The target was a DUF6881 domain-containing protein from Clostridium.

Target sequence: MEYVKYIWIHNFEDEPILIYSELDKERNETRKVEFYKNGKTGCATDRMKHHTFLGLEPMPSIEQINEFEEFFAIPISNEEFEIVWKENAQKIIEKVHQE

Starting nanobody, numbered sequentially along the chain: QVQLVESGGGLVQAGDSLRLSCAASGRTSSIYLMAWFRQAPGKEREFVAAINRSGGRKYYADSVRGRFTISKDNAKNTVNLRMNSLKSEDTAIYYCAASVDRTSFLFRFPEQYDYWGQGTQVTVSS

Predicted starting complex, target first:
């Protein structure tokens, strides 16, 4: 698995400003957490969608995304991803299962 | 399926304006993002502009920002590209593209787009 953080600089209210993605060997998203300017969050897996969706195509390389000034993509550790996942997605998943 | 047909290309002089149109037909309700790409001879296809389904969000390549305007006519299922202050480096085949994927931050990447038109030639002479 590979883990990437994407920062997207824009002024839109309904697009994320920060995206965390877990990628398999083919660079398909397997888990995602998104953050919006208004503090809304979204998360997704292959079986769960909350305010967002997994991409349908393999993610471009970090180098390809970073060619554009409004994007900043960096590799992160699995530990950093798991902290973000626990804080933002785990609670949503637990609420769904408790009902 | 979705079919895309471009129109409005032609030969113009530097400094002129031109308007391209892309008519979408078929299952157009599945489209989340429409874009224009262009390809000059010997170069890779490059992003020009994109517009989301509502028409409220527009994206531009830096090379065209301030000169080109993308807009949408939902009643006619058309997307337009108004190109002002044309330069010789704008000479290319312009392609309309459409994506059914909601991952909008990848709007610059041709691989994001599922449907493509045949292209329309724009030639800007000095």

All structures and binding effects described here were predicted by computation rather than measured in a laboratory.

Round 1 made the edit F109L in the starting design, the first template. The binder's Phe109, in CDR3, lay against the target's Pro60, Gln64, Ile65 and Phe68. Computed binding went down, and the edit was dropped. The variant could not be placed reliably on the target, but leucine may have covered this broad, largely nonpolar patch less well than a flat ring.

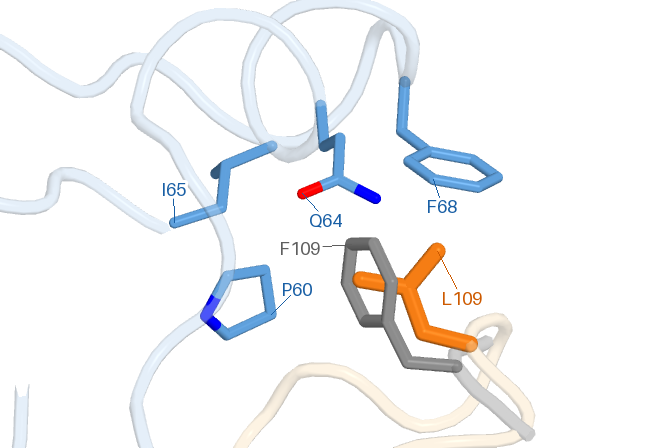
F109L beside target Pro60, Gln64, Ile65 and Phe68, with the old side chain gray, the new one orange and target residues blue. Each close-up shows one of several predicted models, with close polar atoms joined by dashes; the description keeps to bonds found in a majority of the models.

Round 2 tried F109Y, adding a hydroxyl to the ring that occupied this same patch. The edit was predicted to destabilize the complex and was discarded. Again the binding geometry was uncertain. A hydroxyl might have been hard to fit or hydrate there, suggesting that the site preferred a ring with no polar tip.

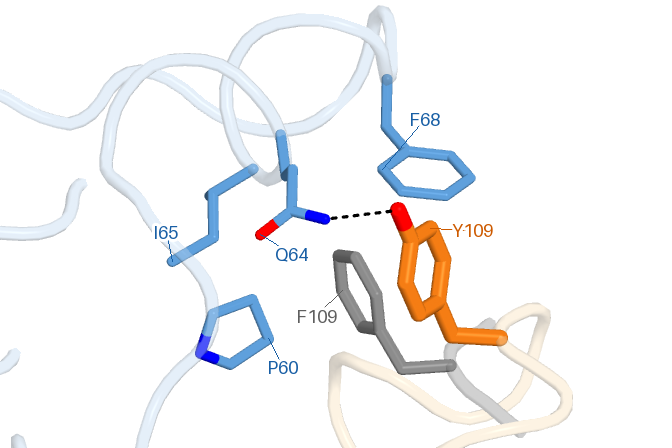
F109Y with target Pro60, Gln64, Ile65 and Phe68.

Round 3 combined S104L/L106W in CDR3. Ser104 had hydrogen-bonded to the target's Glu15, while Leu106 rested on its Met59 and Pro60. Computed binding fell, leaving the template unchanged. No dependable arrangement of the complex emerged, so the loss of serine's hydroxyl and the added bulk of tryptophan were only possible explanations.

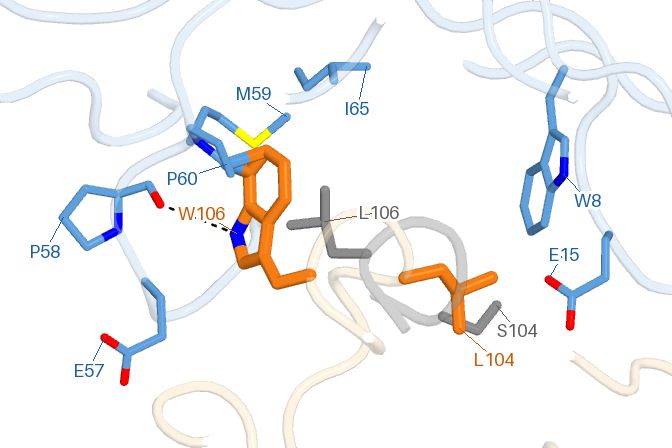
S104L/L106W near target Trp8, Glu15, Met59 and Pro60.

Round 4 tested G55S/F107Y. The binder's Gly55, in CDR2, had no consistent contact, and Phe107, in CDR3, packed against the target's Trp8. Computed binding rose sharply, and this variant became the template. Tyr107 kept the Trp8 contact while also packing against and hydrogen-bonding to the target's Glu70, and Ser55 just grazed its Asp14. The binder's Thr103 and Arg108 gained contacts with target Phe53 and Phe71, respectively. Tyrosine plausibly suited a spot between an aromatic ring and a carboxylate, although the two edits were not tested separately.

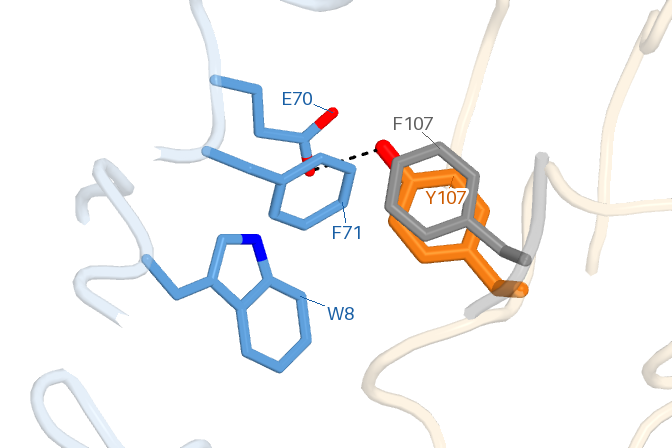
F107Y with target Trp8, Glu70 and Phe71.

Round 5 introduced R102H in CDR3, where Arg102 lay against the target's Phe53. Computed binding declined, so arginine stayed. Histidine touched the same ring, and the contacts alone did not explain the difference. Arginine's longer reach or steadier positive charge may have helped on this acidic target.

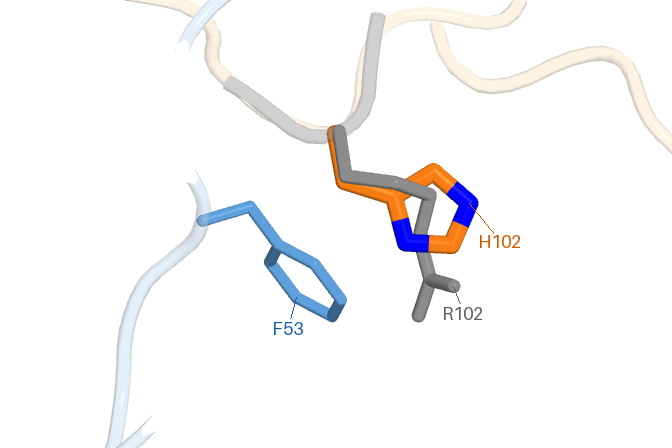
R102H beside target Phe53.

Round 6 applied S55T/Y107F. Ser55 had skimmed the target's Asp14, and Tyr107 had engaged its Trp8 and Glu70. The pair was predicted to destabilize the complex greatly and was rejected. Thr55 touched Asp14 just as lightly, but Phe107 retained only Trp8, and the contacts of binder Thr103 with target Phe53 and binder Arg108 with target Phe71 disappeared. This reversal of round 4 pointed toward the tyrosine hydroxyl, without excluding a cost from threonine.

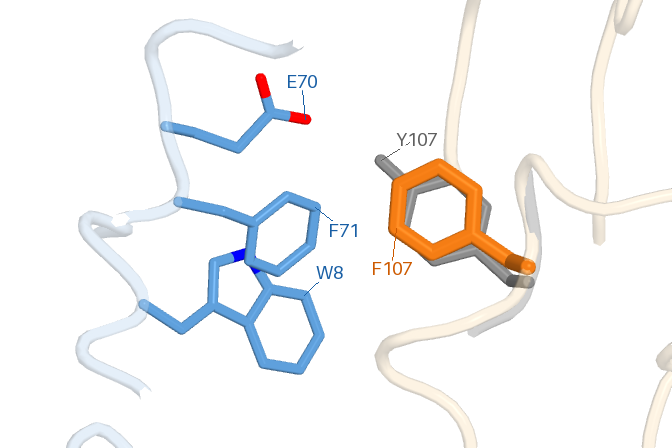
Y107F with target Trp8, Glu70 and Phe71.

Round 7 made the edit R57N in CDR2. Arg57 had packed on the target's Phe12 and formed a salt bridge with its Asp14. Computed binding went up, and the edit joined the template. Asn57 still met Phe12 and now hydrogen-bonded to Asp14. A short amide may have served both neighbors with less flexibility to surrender, offsetting the loss of a salt bridge.

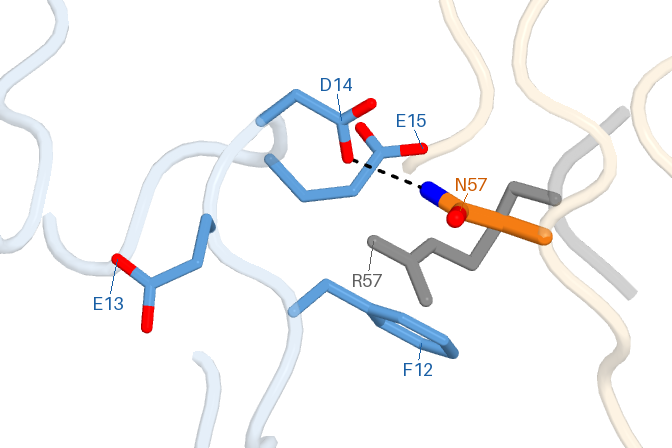
R57N beside target Phe12, Glu13, Asp14 and Glu15.

Round 8 paired Y59R/D101Y. Tyr59, in CDR2, had contacted the target's Trp8 and Phe12 and hydrogen-bonded to its Glu15. Asp101, in CDR3, had touched the target's Leu56 and hydrogen-bonded to its backbone. Computed binding dropped steeply, and neither edit was kept. Arg59 held Phe12 and formed a salt bridge with Glu15, but lost Trp8. Tyr101 lay on target Phe53 and Leu56 without the backbone bond. The new contacts apparently could not replace the aromatic packing, the backbone anchor, or both.

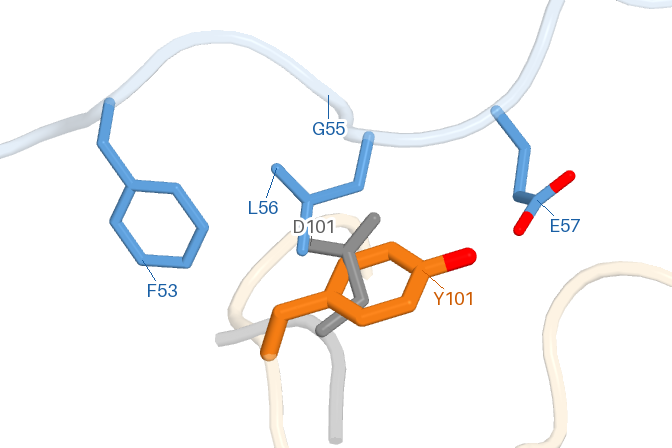
D101Y with target Phe53, Gly55, Leu56 and Glu57.

Round 9 examined F105V. The binder's Phe105, in CDR3, sat among the target's Tyr6, Trp8, Ile19, Met59, Ile65 and Phe71. A large destabilization was predicted, and the template stood. Valine reached only Trp8, Ile19 and Phe71, probably leaving much of this hydrophobic pocket empty. Because the edit came alone, it tied the loss directly to position 105.

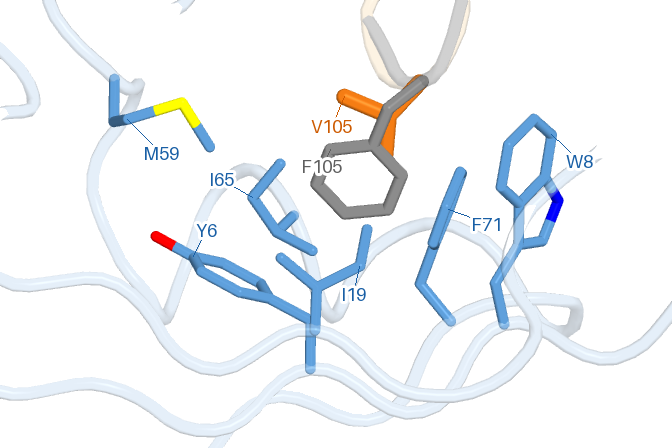
F105V among target Tyr6, Trp8, Ile19, Met59, Ile65 and Phe71.

Round 10 tried T103F/R108L in CDR3. Thr103 had touched the target's Phe53, while Arg108 lay along its Phe68, Glu70 and Phe71 and formed a salt bridge with Glu70. Computed binding went far down, so both edits were abandoned. Phe103 pointed instead toward target Ile19, Lys32 and Met59. Leu108 kept the aromatic neighbors but lost Glu70. Either the removed charge pair or the strain of housing a new ring could have been responsible.

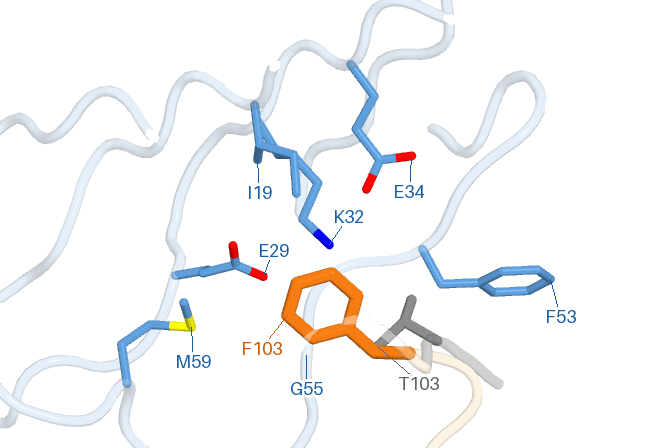
T103F near target Ile19, Lys32, Phe53 and Met59.

Round 11 combined S55P/S104V, replacing the serine that brushed the target's Asp14 and the one that hydrogen-bonded to its Glu15. These edits were predicted to destabilize the complex severely and were set aside. Pro55 packed on Asp14 and Val104 on Glu15, but neither side chain could donate a hydrogen bond. Nonpolar groups against carboxylates were a likely liability, and proline may also have distorted CDR2.

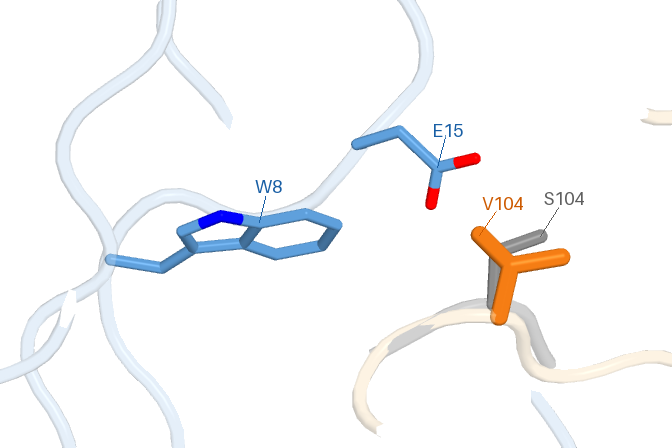
S104V with target Trp8 and Glu15.

Round 12 tested R102W/F105Y. Arg102 had rested on the target's Phe53, and Phe105 had filled the pocket beside its Trp8. Computed binding fell heavily, and the template was retained. Trp102 touched target Thr52 and Phe53. Tyr105 hydrogen-bonded to target Glu29 but lost Tyr6, Met59 and Ile65. Accommodating the hydroxyl may have shifted the ring out of its best position, though tryptophan could have shared the blame.

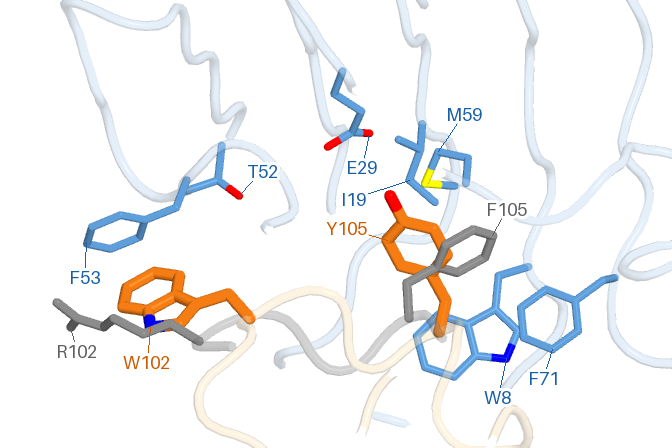
R102W/F105Y near target Trp8, Ile19, Glu29, Thr52, Phe53 and Phe71.

Round 13 introduced R108G/D114L in CDR3. Arg108 had spanned the target's Phe68, Glu70 and Phe71, whereas Asp114 sat close to the like charge of its Glu57. Computed binding decreased, and the pair was not adopted. Gly108 made only glancing contact with Phe68, and Leu114 had no steady partner. Any relief from repulsion seemed to be outweighed by losing arginine's packing and salt bridge.

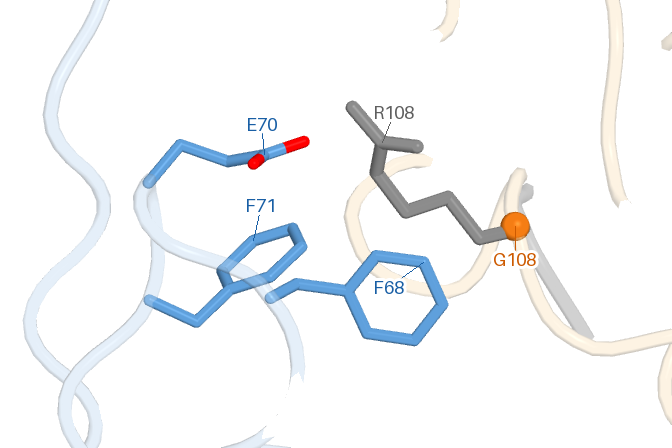
R108G beside target Phe68, Glu70 and Phe71.

Round 14 applied Y59T/F105S. Both original rings had packed on the target's Trp8, with Tyr59 also meeting its Phe12 and Glu15 and Phe105 occupying the hydrophobic pocket. The complex was predicted to be much less stable, and the variant was discarded. Thr59 kept only Phe12, while Ser105 touched Trp8 and hydrogen-bonded to target Tyr6. The binder's Leu106 picked up target Tyr6 and Ile65, but this apparently could not make up for the missing rings.

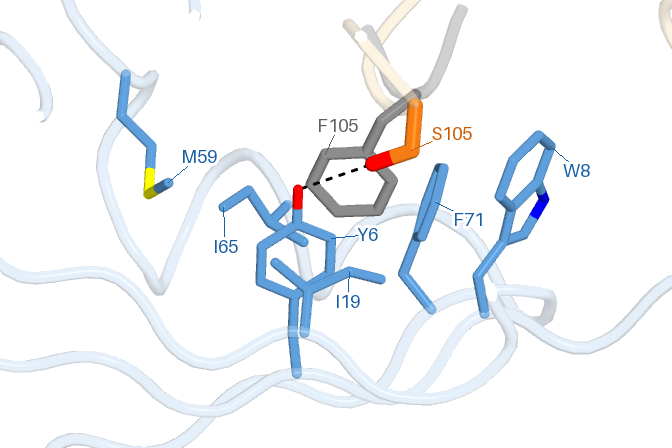
F105S among target Tyr6, Trp8, Ile19, Met59, Ile65 and Phe71.

Round 15 made the edits N52K/E111R. Asn52, in CDR2, had only just reached the target's Glu15, and Glu111, in CDR3, had grazed its Glu57. The pair was predicted to stabilize the complex and entered the template. Lys52 formed salt bridges with target Asp14 and Glu15, and binder Ser55 gained a hydrogen bond to Asp14. Arg111 lay against target Glu57 and Pro60 and hydrogen-bonded to the backbone of Pro58. Both edits put positive charge beside acidic loops, a likely source of the gain, although their separate shares were unknown.

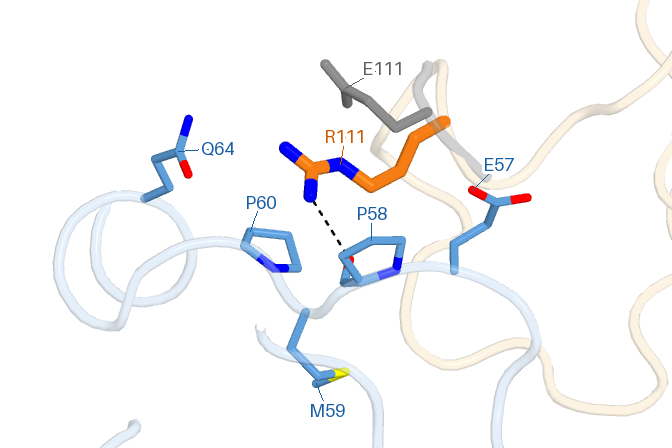
E111R with target Glu57, Pro58, Met59, Pro60 and Gln64.

Round 16 tried R102E/T103G, altering the neighboring binder residues that leaned on the target's Phe53. Computed binding went down substantially, and both edits were dropped. Glu102 still touched Phe53, while the Gly103 backbone hydrogen-bonded to target Lys32. Elsewhere, the binder's Lys52 and Ser55 lost their bonds to target Asp14, and Ser104 its bond to target Glu15. Added negative charge or a looser CDR3 may have disturbed the wider polar network.

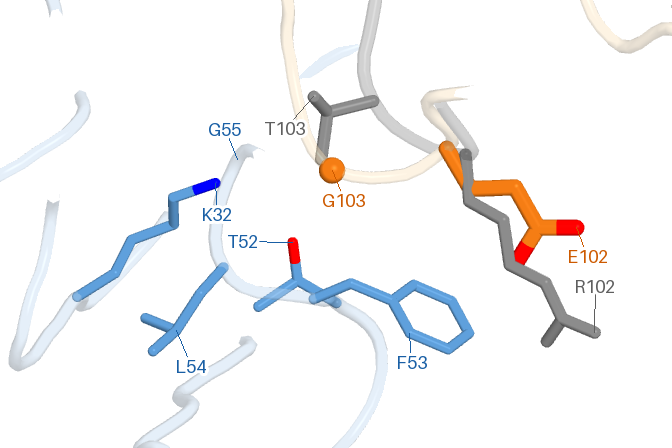
R102E/T103G near target Lys32, Thr52, Phe53, Leu54 and Gly55.

Round 17 paired D101P/F105I. Asp101 had packed on the target's Gly55 and Leu56 and bonded to the Leu56 backbone, while Phe105 sat in the hydrophobic pocket. Strong destabilization was predicted, so the template remained. Pro101 contacted target Phe53 instead, and the binder's Arg102 and Thr103 left that ring. Ile105 fell short of target Met59 and Ile65. The loss could have reflected a reshaped loop, an underfilled pocket as with valine, or both.

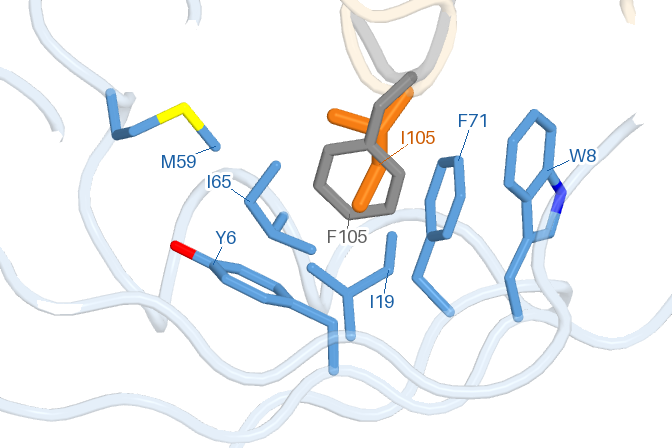
F105I among target Tyr6, Trp8, Ile19, Met59, Ile65 and Phe71.

Round 18 tested Y59N/Y107M. Tyr59 had engaged the target's Trp8, Phe12 and Glu15, and Tyr107 its Trp8, Phe71 and Glu70. Computed binding fell a long way, and the tyrosines stayed. Asn59 retained only Phe12 and Met107 only Trp8, while the binder's Asn57 lost Phe12. Neither replacement reproduced tyrosine's combination of ring packing and a hydrogen bond to glutamate, which probably accounted for the decline.

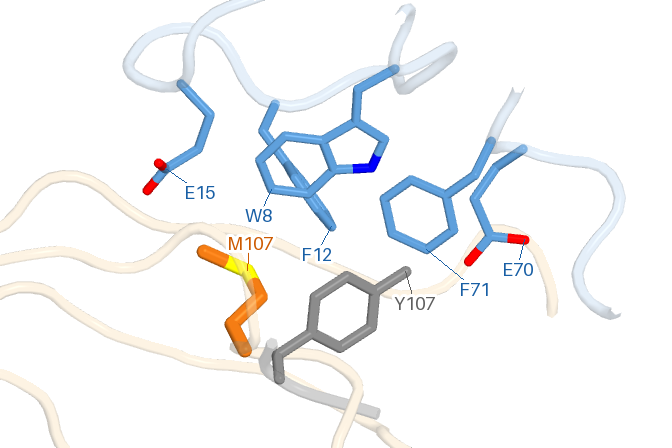
Y107M with target Trp8, Phe12, Glu15, Glu70 and Phe71.

Round 19 combined N57Y/D101I. Asn57 had touched the target's Phe12 and hydrogen-bonded to its Asp14, and Asp101 had gripped its Gly55 and Leu56. The edits were predicted to destabilize the complex markedly and were rejected. Tyr57 kept only Phe12, and Ile101 moved onto target Phe53. The binder's Tyr32 and Thr103 gained hydrogen bonds to target Glu15, but its Tyr59 lost that bond and Ser55 let go of target Asp14. Giving up well-placed polar contacts at either edited position may have driven this unfavorable rearrangement.

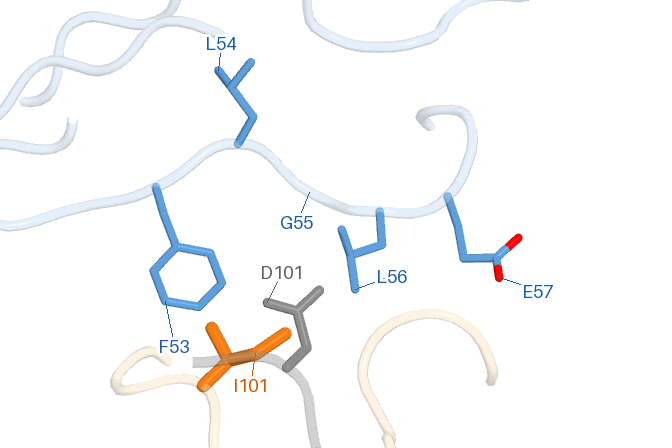
D101I beside target Phe53, Leu54, Gly55, Leu56 and Glu57.

The best design was the template from round 15, carrying N52K/G55S/R57N/F107Y/E111R. Its computed binding was far above that of the starting nanobody, and its interface was predicted with confidence.

Final sequence: QVQLVESGGGLVQAGDSLRLSCAASGRTSSIYLMAWFRQAPGKEREFVAAIKRSSGNKYYADSVRGRFTISKDNAKNTVNLRMNSLKSEDTAIYYCAASVDRTSFLYRFPRQYDYWGQGTQVTVSS

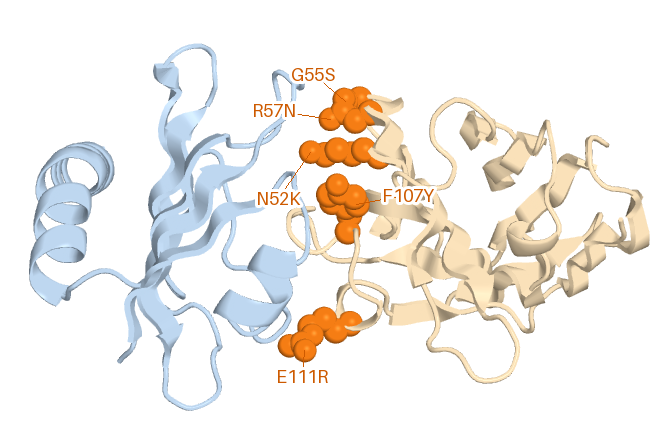
The final complex, with the target pale blue, the binder pale orange and side chains that differ from the start shown as orange spheres.

The predictions favored a binder that filled the target's hydrophobic surfaces closely and met the surrounding acids with donors or positive charge. The clearest preferences, supported by single edits, were for binder Phe105 in the pocket around target Trp8, Ile19 and Met59, and binder Phe109 on the patch from target Pro60 to Phe68. Single edits also favored asparagine over arginine at binder position 57, and arginine over histidine at 102, beside target Phe53.

The remaining preferences came from paired edits and were less certain. Tyrosines at binder positions 59 and 107 suited target Trp8 while reaching Glu15 and Glu70. The binder's Lys52, Ser55 and Ser104 complemented the target's Asp14 and Glu15, and its Arg108 and Arg111 suited the surfaces around target Glu70 and Glu57. Binder Asp101 supplied a bond to the target's Leu56 backbone that no tested replacement preserved, while Thr103 and Leu106 provided modestly sized packing groups.

The predictions argued against shrinking the key phenylalanines or adding hydroxyls to them, against stripping donors from beside the target's carboxylates, and against treating extra bulk or a new salt bridge as a gain when it displaced an existing fit.